Researcher: The target is a CdiI C-terminal domain-containing protein from Streptomyces.

Target sequence: MDLSFWTLAYYSRSWERALRELEASENSTSCLISSITDPETANFIFCWPIYREGEAVHVQNSIIFLDGLEEEFNPQEPWRYVEARSLVDEDGNQISEWSTTISEVRRFRESIGGQ

Starting antibody Fv: VH: QVQLQQSGPRLVRPSQTLSLTCAISGDSITKKYVVWNWIRQSPSRGLEWLGYTVYNGRWLNDYAVSVKSRITVNPDTSRNQFTLQLNSVTPEDTALYYCARFRPLQSFQYWGQGTLVTVSS VL: QSALTQPASVSGSPGQSITISCTGTSSDIGGFNYVSWYQQHPDKAPKVLLYYVNVRASGVSSRFSGSKSGNTASLTISGLQAEDQADYHCSSYDGNDTWVFGGGTKLTVL

In silico complex, binder last:
């Protein structure tokens, strides 16, 4: 977690908001920003796209390009930049993902939300 | 199978421009989420990341602070290759130069064969 | 010289486990989980072993494992084999669209 631009509190608030997006619908997509630097100087940032399918939650690792966005980058709503879930990349390689449940996600969100 | 093949001169005089080419096969230089890099290796500095080019509707670049004033990484889409240009070289730029492909879930998985460049009078 | 600090050399006997450290700062190793490890045999390009601290690259033996605590990442090689004799490099993302590498560690298998 890069602290040169965001404080720990900013990461915690951003993650809590992103995880709440998953709780509203059984089929939803969100994204955690795992590393953000000054958007004025960076070409991309690292993120964890999160895909909910019922009780199952799948987490991948990706980047968000900051260049070419139709509107100014909004770090408060990173899920707006996430593509639909795919199990293979453009090379045909299987995309690695971690799987958990919405119950575990809720527990984690509650553990960070006290800040 | 992705392969990176390097070419370029192995001896460059001080104050001249070092120029290397990395030709890509088994992949496209415009592939989404793929970053094309130059990395060099020397006994005194170990591995040192130099810079990249990446395509996202247009070409984006970034460079290591230590060389930012002297480096350019240029894509050539028609030949599916990219080049390193390092201006005003000194003997401290003597190194084994690699091109490498980066992706988030592979890191630098594919490397060129390396080109040992000597900067000497 | 190198942004990340590794021991210059380590050694072990066949069958033993060894650990190679990689120490950075809160701006790289401490701030990100984008830590990778590479194996490099003489006259060869580096080969990625691990990325994202502890995820093994395709085809890499489970004898290679990784961890991170604070500003220090570690590569552990268990069941040491003669073919493991090589140079080992760590790298980290540093948050400015750049990467930093360690100075490398020469592993000698006795």
């Amino acid at each position: 977690m890069d602290l040169s631009f965001w404080t720990l509190a900013y990461y915690s608030r951003s993650w809590e908001r992103a995880l709440r997006e998953l709780e509203a619908s059984e089929n939803s997509t969100s994204c955690l920003i795992s590393s953000i630097t000054d958007p004025e100087t960076a070409n991309f940032i690292f993120c964890w796209p999160i895909y909910r399918e019922g009780e199952a939650v799948h987490v991948q690792n990706s980047i968000i390009f900051l260049d070419g966005l139709e509107e100014e980058f909004n770090p408060q709503e990173p899920w707006r930049y996430v593509e639909a879930r795919s199990l293979v990349d453009e090379d045909g390689n299987q995309i690695s993902e971690w799987s958990t449940t919405i119950s575990e996600v809720r527990r984690f969100r509650e553990s960070i939300g006290g800040q | 199978q992705v392969q990176l093949q390097q070419s370029g001169p192995r001896l460059v005089r001080p104050s001249q421009t070092l120029s290397l080419t990395c030709a890509i096969s088994g992949d496209s230089i415009t592939k989404k989420y793929v970053v094309w890099n130059w990395i060099r290796q020397s006994p005194s500095r170990g591995l040192e990341w130099l810079g990249y080019t990446v395509y996202n509707g247009r070409w984006l670049n970034d460079y290591a602070v230590s060389v930012k004033s002297r480096i350019t990484v240029n894509p050539d889409t028609s030949r599916n290759q990219f080049t390193l240009q390092l201006n005003s070289v000194t003997p401290e730029d003597t190194a084994l130069y690699y091109c490498a492909r980066f992706r988030p879930l592979q890191s630098f998985q594919y490397w060129g064969q390396g080109t040992l460049v000597t900067v000497s009078s | 010289q190198s942004a990340l600090t590794q021991p210059a050399s380590v050694s072990g006997s066949p069958g033993q486990s060894i650990t190679i450290s990689c120490t950075g700062t809160s701006s790289d190793i401490g701030g990100f989980n984008y830590v990778s490890w590479y194996q490099q045999h003489p006259d060869k390009a580096p080969k990625v072993l691990l990325y994202y601290v502890n995820v093994r690259a395709s085809g890499v033996s489970s004898r290679f494992s990784g961890s991170k605590s604070g500003n220090t990442a570690s590569l552990t090689i268990s069941g040491l084999q003669a073919e493991d004799q090589a140079d080992y490099h760590c790298s980290s993302y540093d948050g400015n669209d750049t990467w930093v590498f360690g100075g490398g560690t020469k592993l000698t298998v006795l």

Modeller: The structures, and the effect of every mutation, are computed rather than measured.

Researcher: Numbering sequentially along the heavy chain (HC) and light chain (LC), what does tyrosine in place of LC Phe32 do?

Modeller: It is predicted to be neutral, so the starting design remains the incumbent. Both rings lie against the target's Asp2 and Ser35. Tyrosine also reaches target Met1 and hydrogen-bonds to Asp2, but that bond may only repay the cost of displacing water.

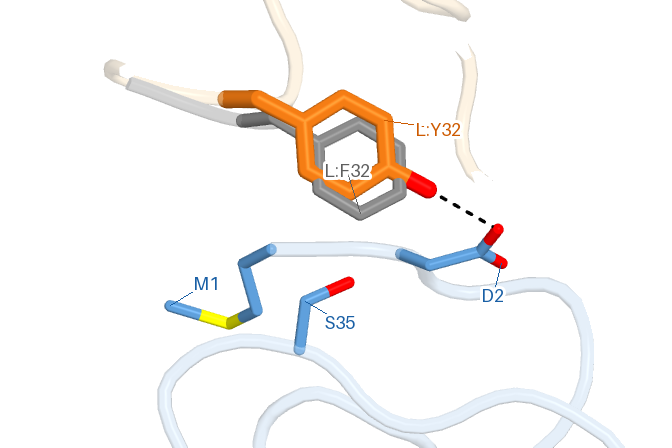
Tyrosine (orange) in place of LC Phe32 (gray), with target Met1, Asp2 and Ser35 (blue). Dashes in these pictures mark polar contacts in a single prediction; only those that persist from model to model count as bonds in the text.

Researcher: And threonine in place of HC Leu105?

Modeller: Computed binding goes up, and this candidate becomes the incumbent. Leucine rests on target Asn61 and Ser96, whereas threonine meets Ile95. Next door, HC Gln106 gains a hydrogen bond to target Asp89, although LC Tyr34 loses two elsewhere. A smaller, polar side chain may let this loop, CDR-H3, settle better beside the target's acidic loop.

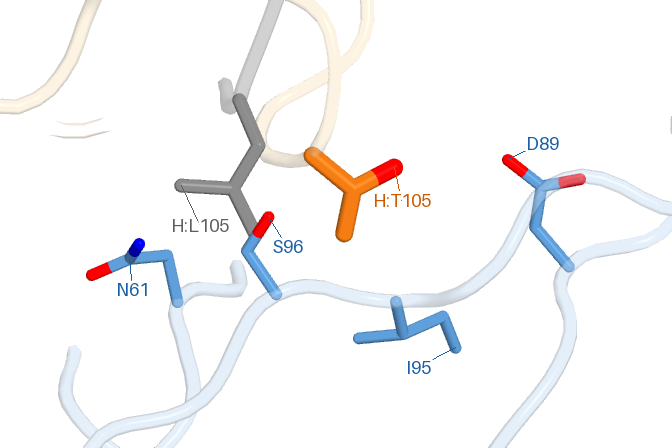
Threonine in place of HC Leu105, with target Asn61, Asp89, Ile95 and Ser96.

Researcher: What about arginine in place of HC Tyr110?

Modeller: Computed binding is essentially unchanged, and tyrosine stays. It only grazes target Asn93, and arginine finds no lasting partner, so this position seems peripheral.

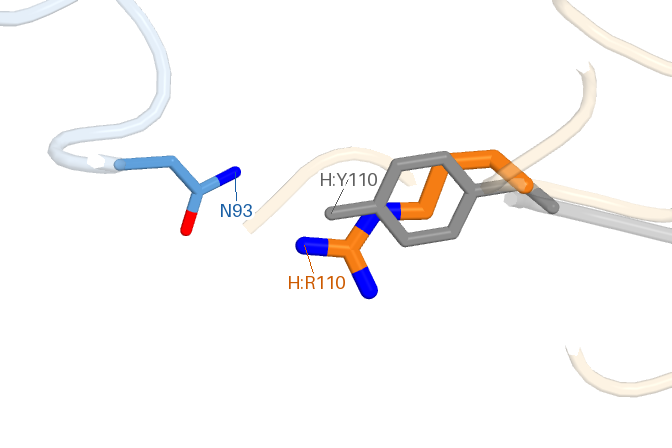
Arginine in place of HC Tyr110, with target Asn93.

Researcher: How about tryptophan in place of HC Tyr52, together with threonine in place of LC Tyr52?

Modeller: That candidate is expected to be a weaker binder and is set aside. Tryptophan touches target Asn43 and Phe44 but lacks tyrosine's hydrogen bond to Asn43, and HC Leu60 and HC Asn61 lose hold of that residue too. On the LC, threonine hardly reaches target Asn61, where the ring rested. Either mutation could be responsible.

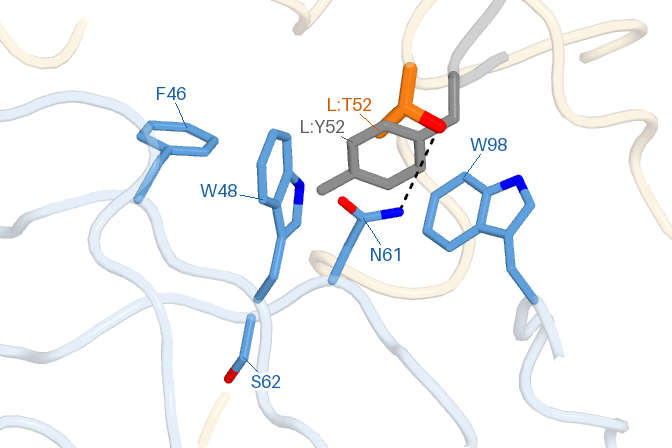
Threonine in place of LC Tyr52, with target Phe46, Trp48, Asn61, Ser62 and Trp98.

Researcher: What happens with phenylalanine in place of HC Val35?

Modeller: Computed binding goes up sharply, giving a new incumbent. Valine in CDR-H1 just brushes target Phe44, while phenylalanine lies against Phe44, Ile63 and Phe65. The larger ring probably fills space over this hydrophobic patch. CDR-H3 also trades contacts, losing some packing while HC Arg103 gains a salt bridge to target Glu90 and HC Thr105 a hydrogen bond to target Asp89.

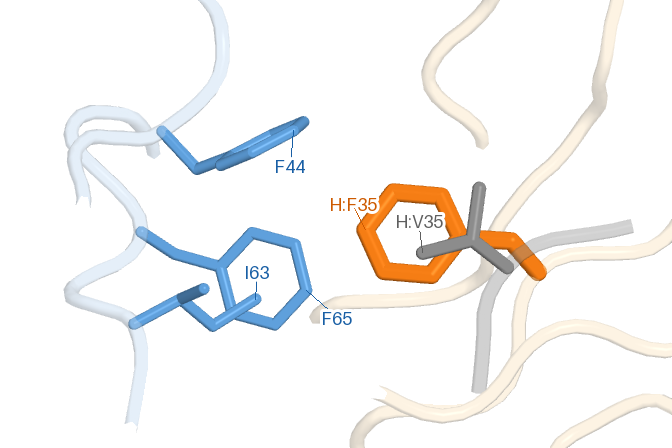
Phenylalanine in place of HC Val35, with target Phe44, Ile63 and Phe65.

Researcher: And histidine in place of HC Leu60, plus phenylalanine in place of HC Arg101?

Modeller: The pair is predicted to be strongly deleterious, so neither is kept. Leucine spans target Asn43, Phe65 and Asp67, but histidine retains only Asp67. Uncharged phenylalanine cannot replace arginine's salt bridge to target Asp91 and makes no stable contact. Both losses plausibly matter, though their shares cannot be separated.

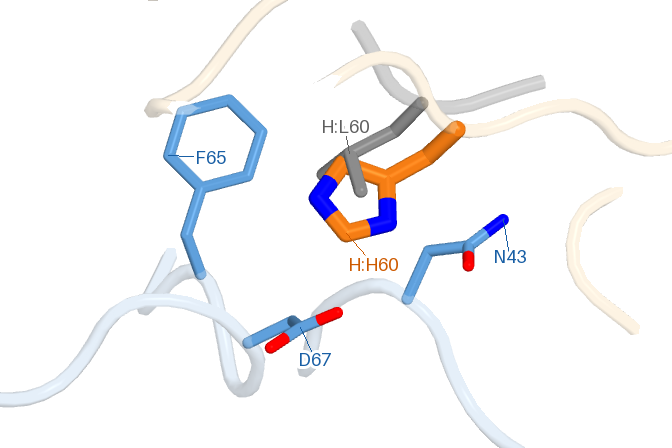
Histidine in place of HC Leu60, with target Asn43, Phe65 and Asp67.

Researcher: What of methionine in place of LC Gly30, with tryptophan in place of LC Asn33?

Modeller: Together they are predicted to be neutral, and the incumbent stands. Tryptophan leans on target Trp48, which asparagine only skimmed, while methionine loses glycine's faint contact with target Met1. Nearby, LC Gly31 gives up backbone hydrogen bonds to target Asp2 and Ser35, perhaps cancelling the added packing.

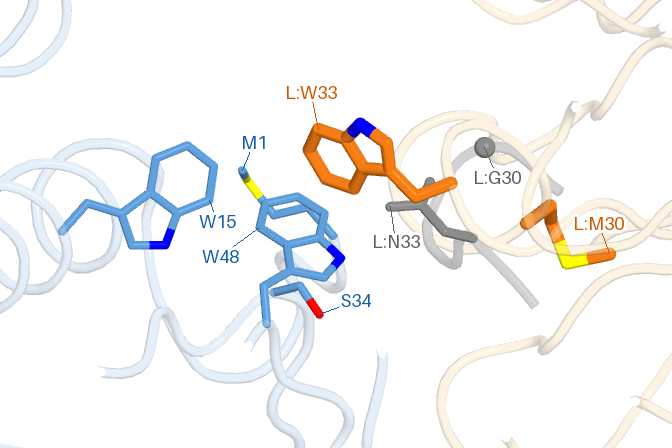
Tryptophan in place of LC Asn33 and methionine in place of LC Gly30, with target Met1, Trp15, Ser34 and Trp48.

Researcher: How does glycine in place of LC Tyr52 fare?

Modeller: Computed binding goes down, so tyrosine stays. Glycine's backbone hydrogen-bonds to target Ser96, but the ring's contact with target Asn61 disappears and contacts shift elsewhere, again costing LC Gly31 two hydrogen bonds. The ring may help seat the LC.

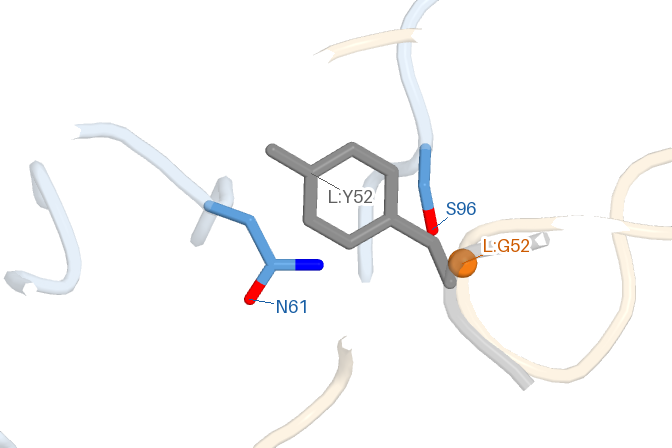
Glycine in place of LC Tyr52, the old binder overlaid on the new pose, with target Asn61 and Ser96.

Researcher: And arginine in place of HC Thr105, with serine in place of LC Tyr52?

Modeller: This is expected to be a weaker binder, and it is dropped. Arginine still touches target Ile95 but exchanges the hydrogen bond to Asp89 for one to the backbone of target Asn61, a residue that serine scarcely reaches. Losing the tyrosine could be explanation enough, so arginine's own effect is uncertain.

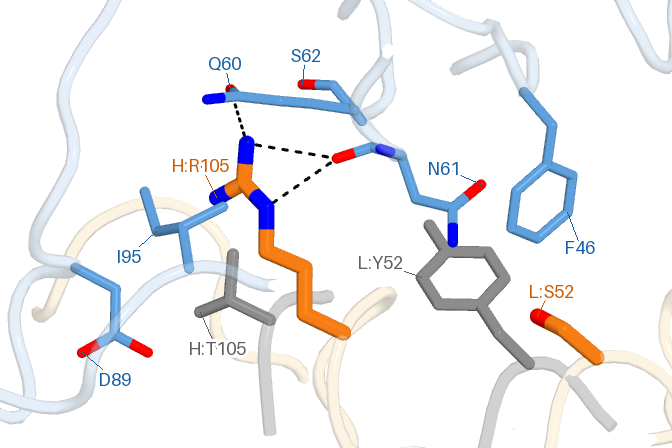
Arginine in place of HC Thr105 and serine in place of LC Tyr52, with target residues including Asn61, Asp89 and Ile95.

Researcher: What about leucine in place of HC Tyr55, with serine in place of HC Gly57?

Modeller: The pair is predicted to be beneficial, and both join the incumbent. Neither original CDR-H2 residue has a steady hold on the target, nor does leucine. Serine hydrogen-bonds to target Asp67 and the backbone of Gly68, and HC Asn56 also bonds to Asp67. This network may outweigh a lost salt bridge between HC Lys32 and target Glu83, but no candidate separates the two mutations.

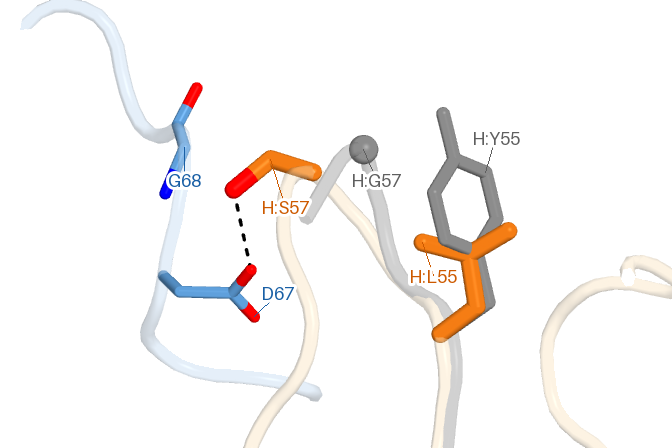
Serine in place of HC Gly57 and leucine in place of HC Tyr55, with target Asp67 and Gly68.

Researcher: And tyrosine in place of HC Phe35, alongside valine in place of HC Leu60?

Modeller: Computed binding goes down steeply, and the incumbent holds. Tyrosine keeps target Phe44 but loses Ile63 and Phe65, perhaps because its hydroxyl suits that greasy patch poorly. The shorter valine loses leucine's contacts with target Asn43, Phe65 and Asp67. Neighbouring HC residues also let go of Phe65, and neither mutation can be blamed alone.

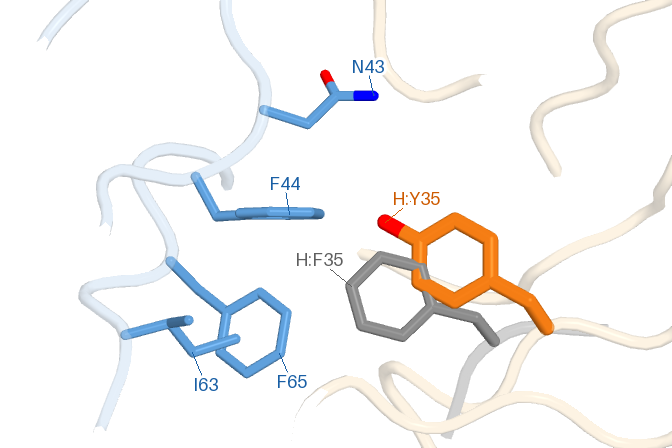
Tyrosine in place of HC Phe35, with target Asn43, Phe44, Ile63 and Phe65.

Researcher: What does glycine in place of HC Tyr33 do?

Modeller: It is predicted to be neutral and is not adopted. The ring's contact with target Phe65 nearly vanishes, and LC Asp97 loses contacts too, while HC Lys31 gains one with target Glu90. The contacts do not readily explain this tolerance.

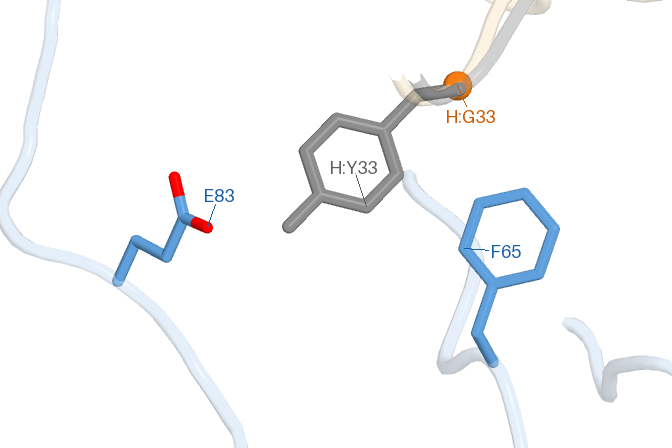
Glycine in place of HC Tyr33, with target Phe65 and Glu83.

Researcher: How about valine in place of HC Thr105?

Modeller: The candidate is expected to be a weaker binder, so threonine remains. Threonine touches and hydrogen-bonds to target Asp89, whereas valine merely grazes target Asn61. Because the two have nearly the same shape, the comparison suggests that the hydroxyl matters.

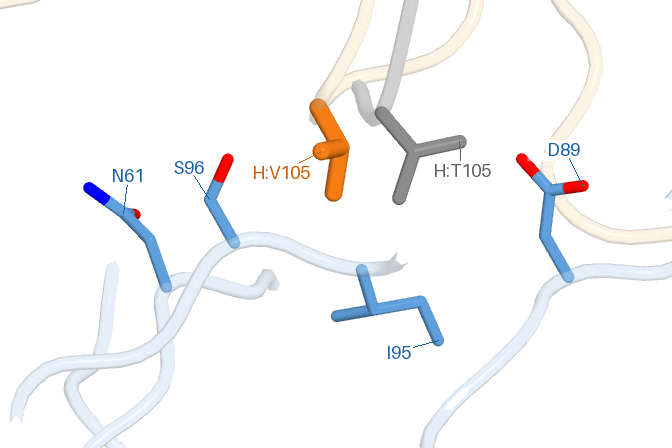
Valine in place of HC Thr105, with target Asn61, Asp89, Ile95 and Ser96.

Researcher: And valine in place of LC Tyr93?

Modeller: That is predicted to be deleterious and is left out. This CDR-L3 tyrosine covers target Phe44 and Phe46, but valine reaches only Phe46. It is probably too short to bridge both rings.

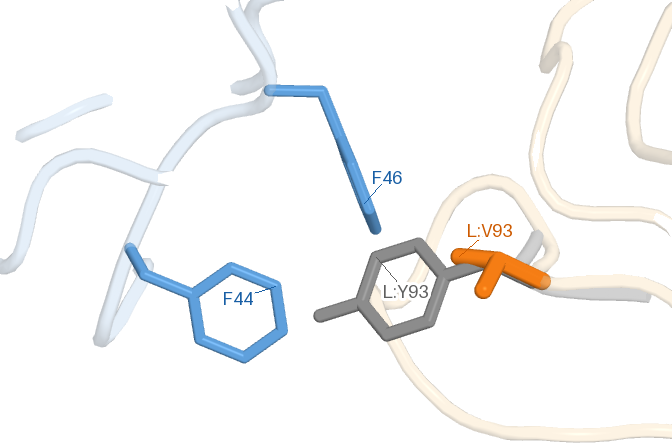
Valine in place of LC Tyr93, with target Phe44 and Phe46.

Researcher: What happens with methionine in place of LC Tyr52?

Modeller: Computed binding goes down by a large margin, and tyrosine is retained. Methionine still lies against target Asn61, though HC Thr105 loses packing with target Asp89 and LC Asp97 with target Ala42. A flexible chain may substitute poorly for a flat ring, but the contacts leave the size of the drop unexplained.

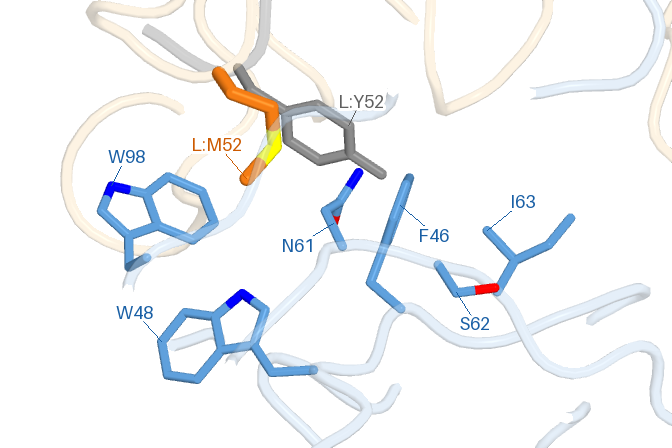
Methionine in place of LC Tyr52, with target residues including Trp48, Asn61 and Trp98.

Researcher: And methionine in place of LC Tyr93, with serine in place of LC Gly95?

Modeller: Computed binding stays about level, leaving the incumbent unchanged. Methionine spans target Phe44 and Phe46, as tyrosine does. Serine hydrogen-bonds to target Asp2, which glycine only brushed. Reach may matter more than aromaticity at LC position 93, although serine could be masking a loss.

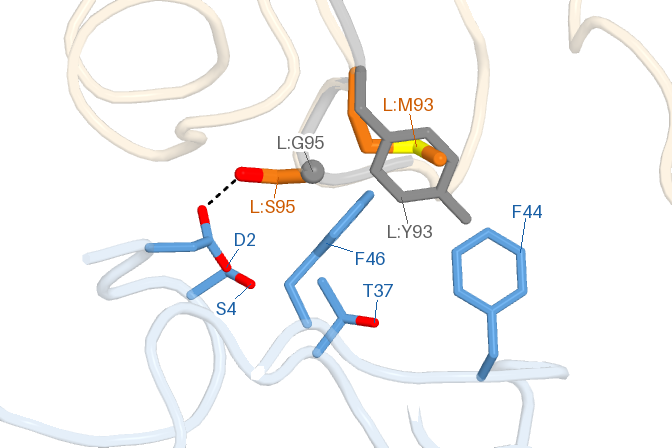
Methionine in place of LC Tyr93 and serine in place of LC Gly95, with target Asp2, Ser4, Thr37, Phe44 and Phe46.

Researcher: Which candidate ranks highest overall?

Modeller: The one carrying HC Phe35, Leu55, Ser57 and Thr105, with the LC unchanged. It is expected to be a much stronger binder than the start, and its interface is predicted with confidence.

Its sequence: VH: QVQLQQSGPRLVRPSQTLSLTCAISGDSITKKYVFWNWIRQSPSRGLEWLGYTVLNSRWLNDYAVSVKSRITVNPDTSRNQFTLQLNSVTPEDTALYYCARFRPTQSFQYWGQGTLVTVSS VL: QSALTQPASVSGSPGQSITISCTGTSSDIGGFNYVSWYQQHPDKAPKVLLYYVNVRASGVSSRFSGSKSGNTASLTISGLQAEDQADYHCSSYDGNDTWVFGGGTKLTVL

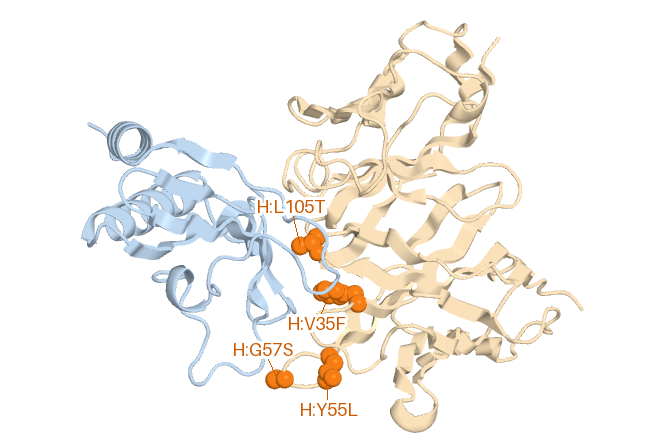
The whole complex, with the target pale blue, the binder pale orange and side chains that differ from the start as orange spheres.

Researcher: So what does this target want from a binder?

Modeller: The predictions favor hydrophobic cover for the target's Phe44, Phe46, Ile63 and Phe65. That means phenylalanine at HC 35, a side chain at LC 93 long enough to span two rings, and probably leucine at HC 60. They also favor tyrosine at LC 52, against target Asn61.

The acidic loops appear to prefer polar partners: threonine at HC 105 for target Asp89, arginines at HC 101 and 103 for target Glu90 and Asp91, and serine at HC 57 for target Asp67, supported only in combination with HC Leu55.

The predictions argue against replacing LC Tyr52, putting valine at LC 93, or using leucine or valine at HC 105. Paired mutations also cast doubt on tyrosine at HC 35 and on replacing HC Leu60 or HC Arg101. Extra contacts near the target's N-terminus bring no evident gain in computed binding.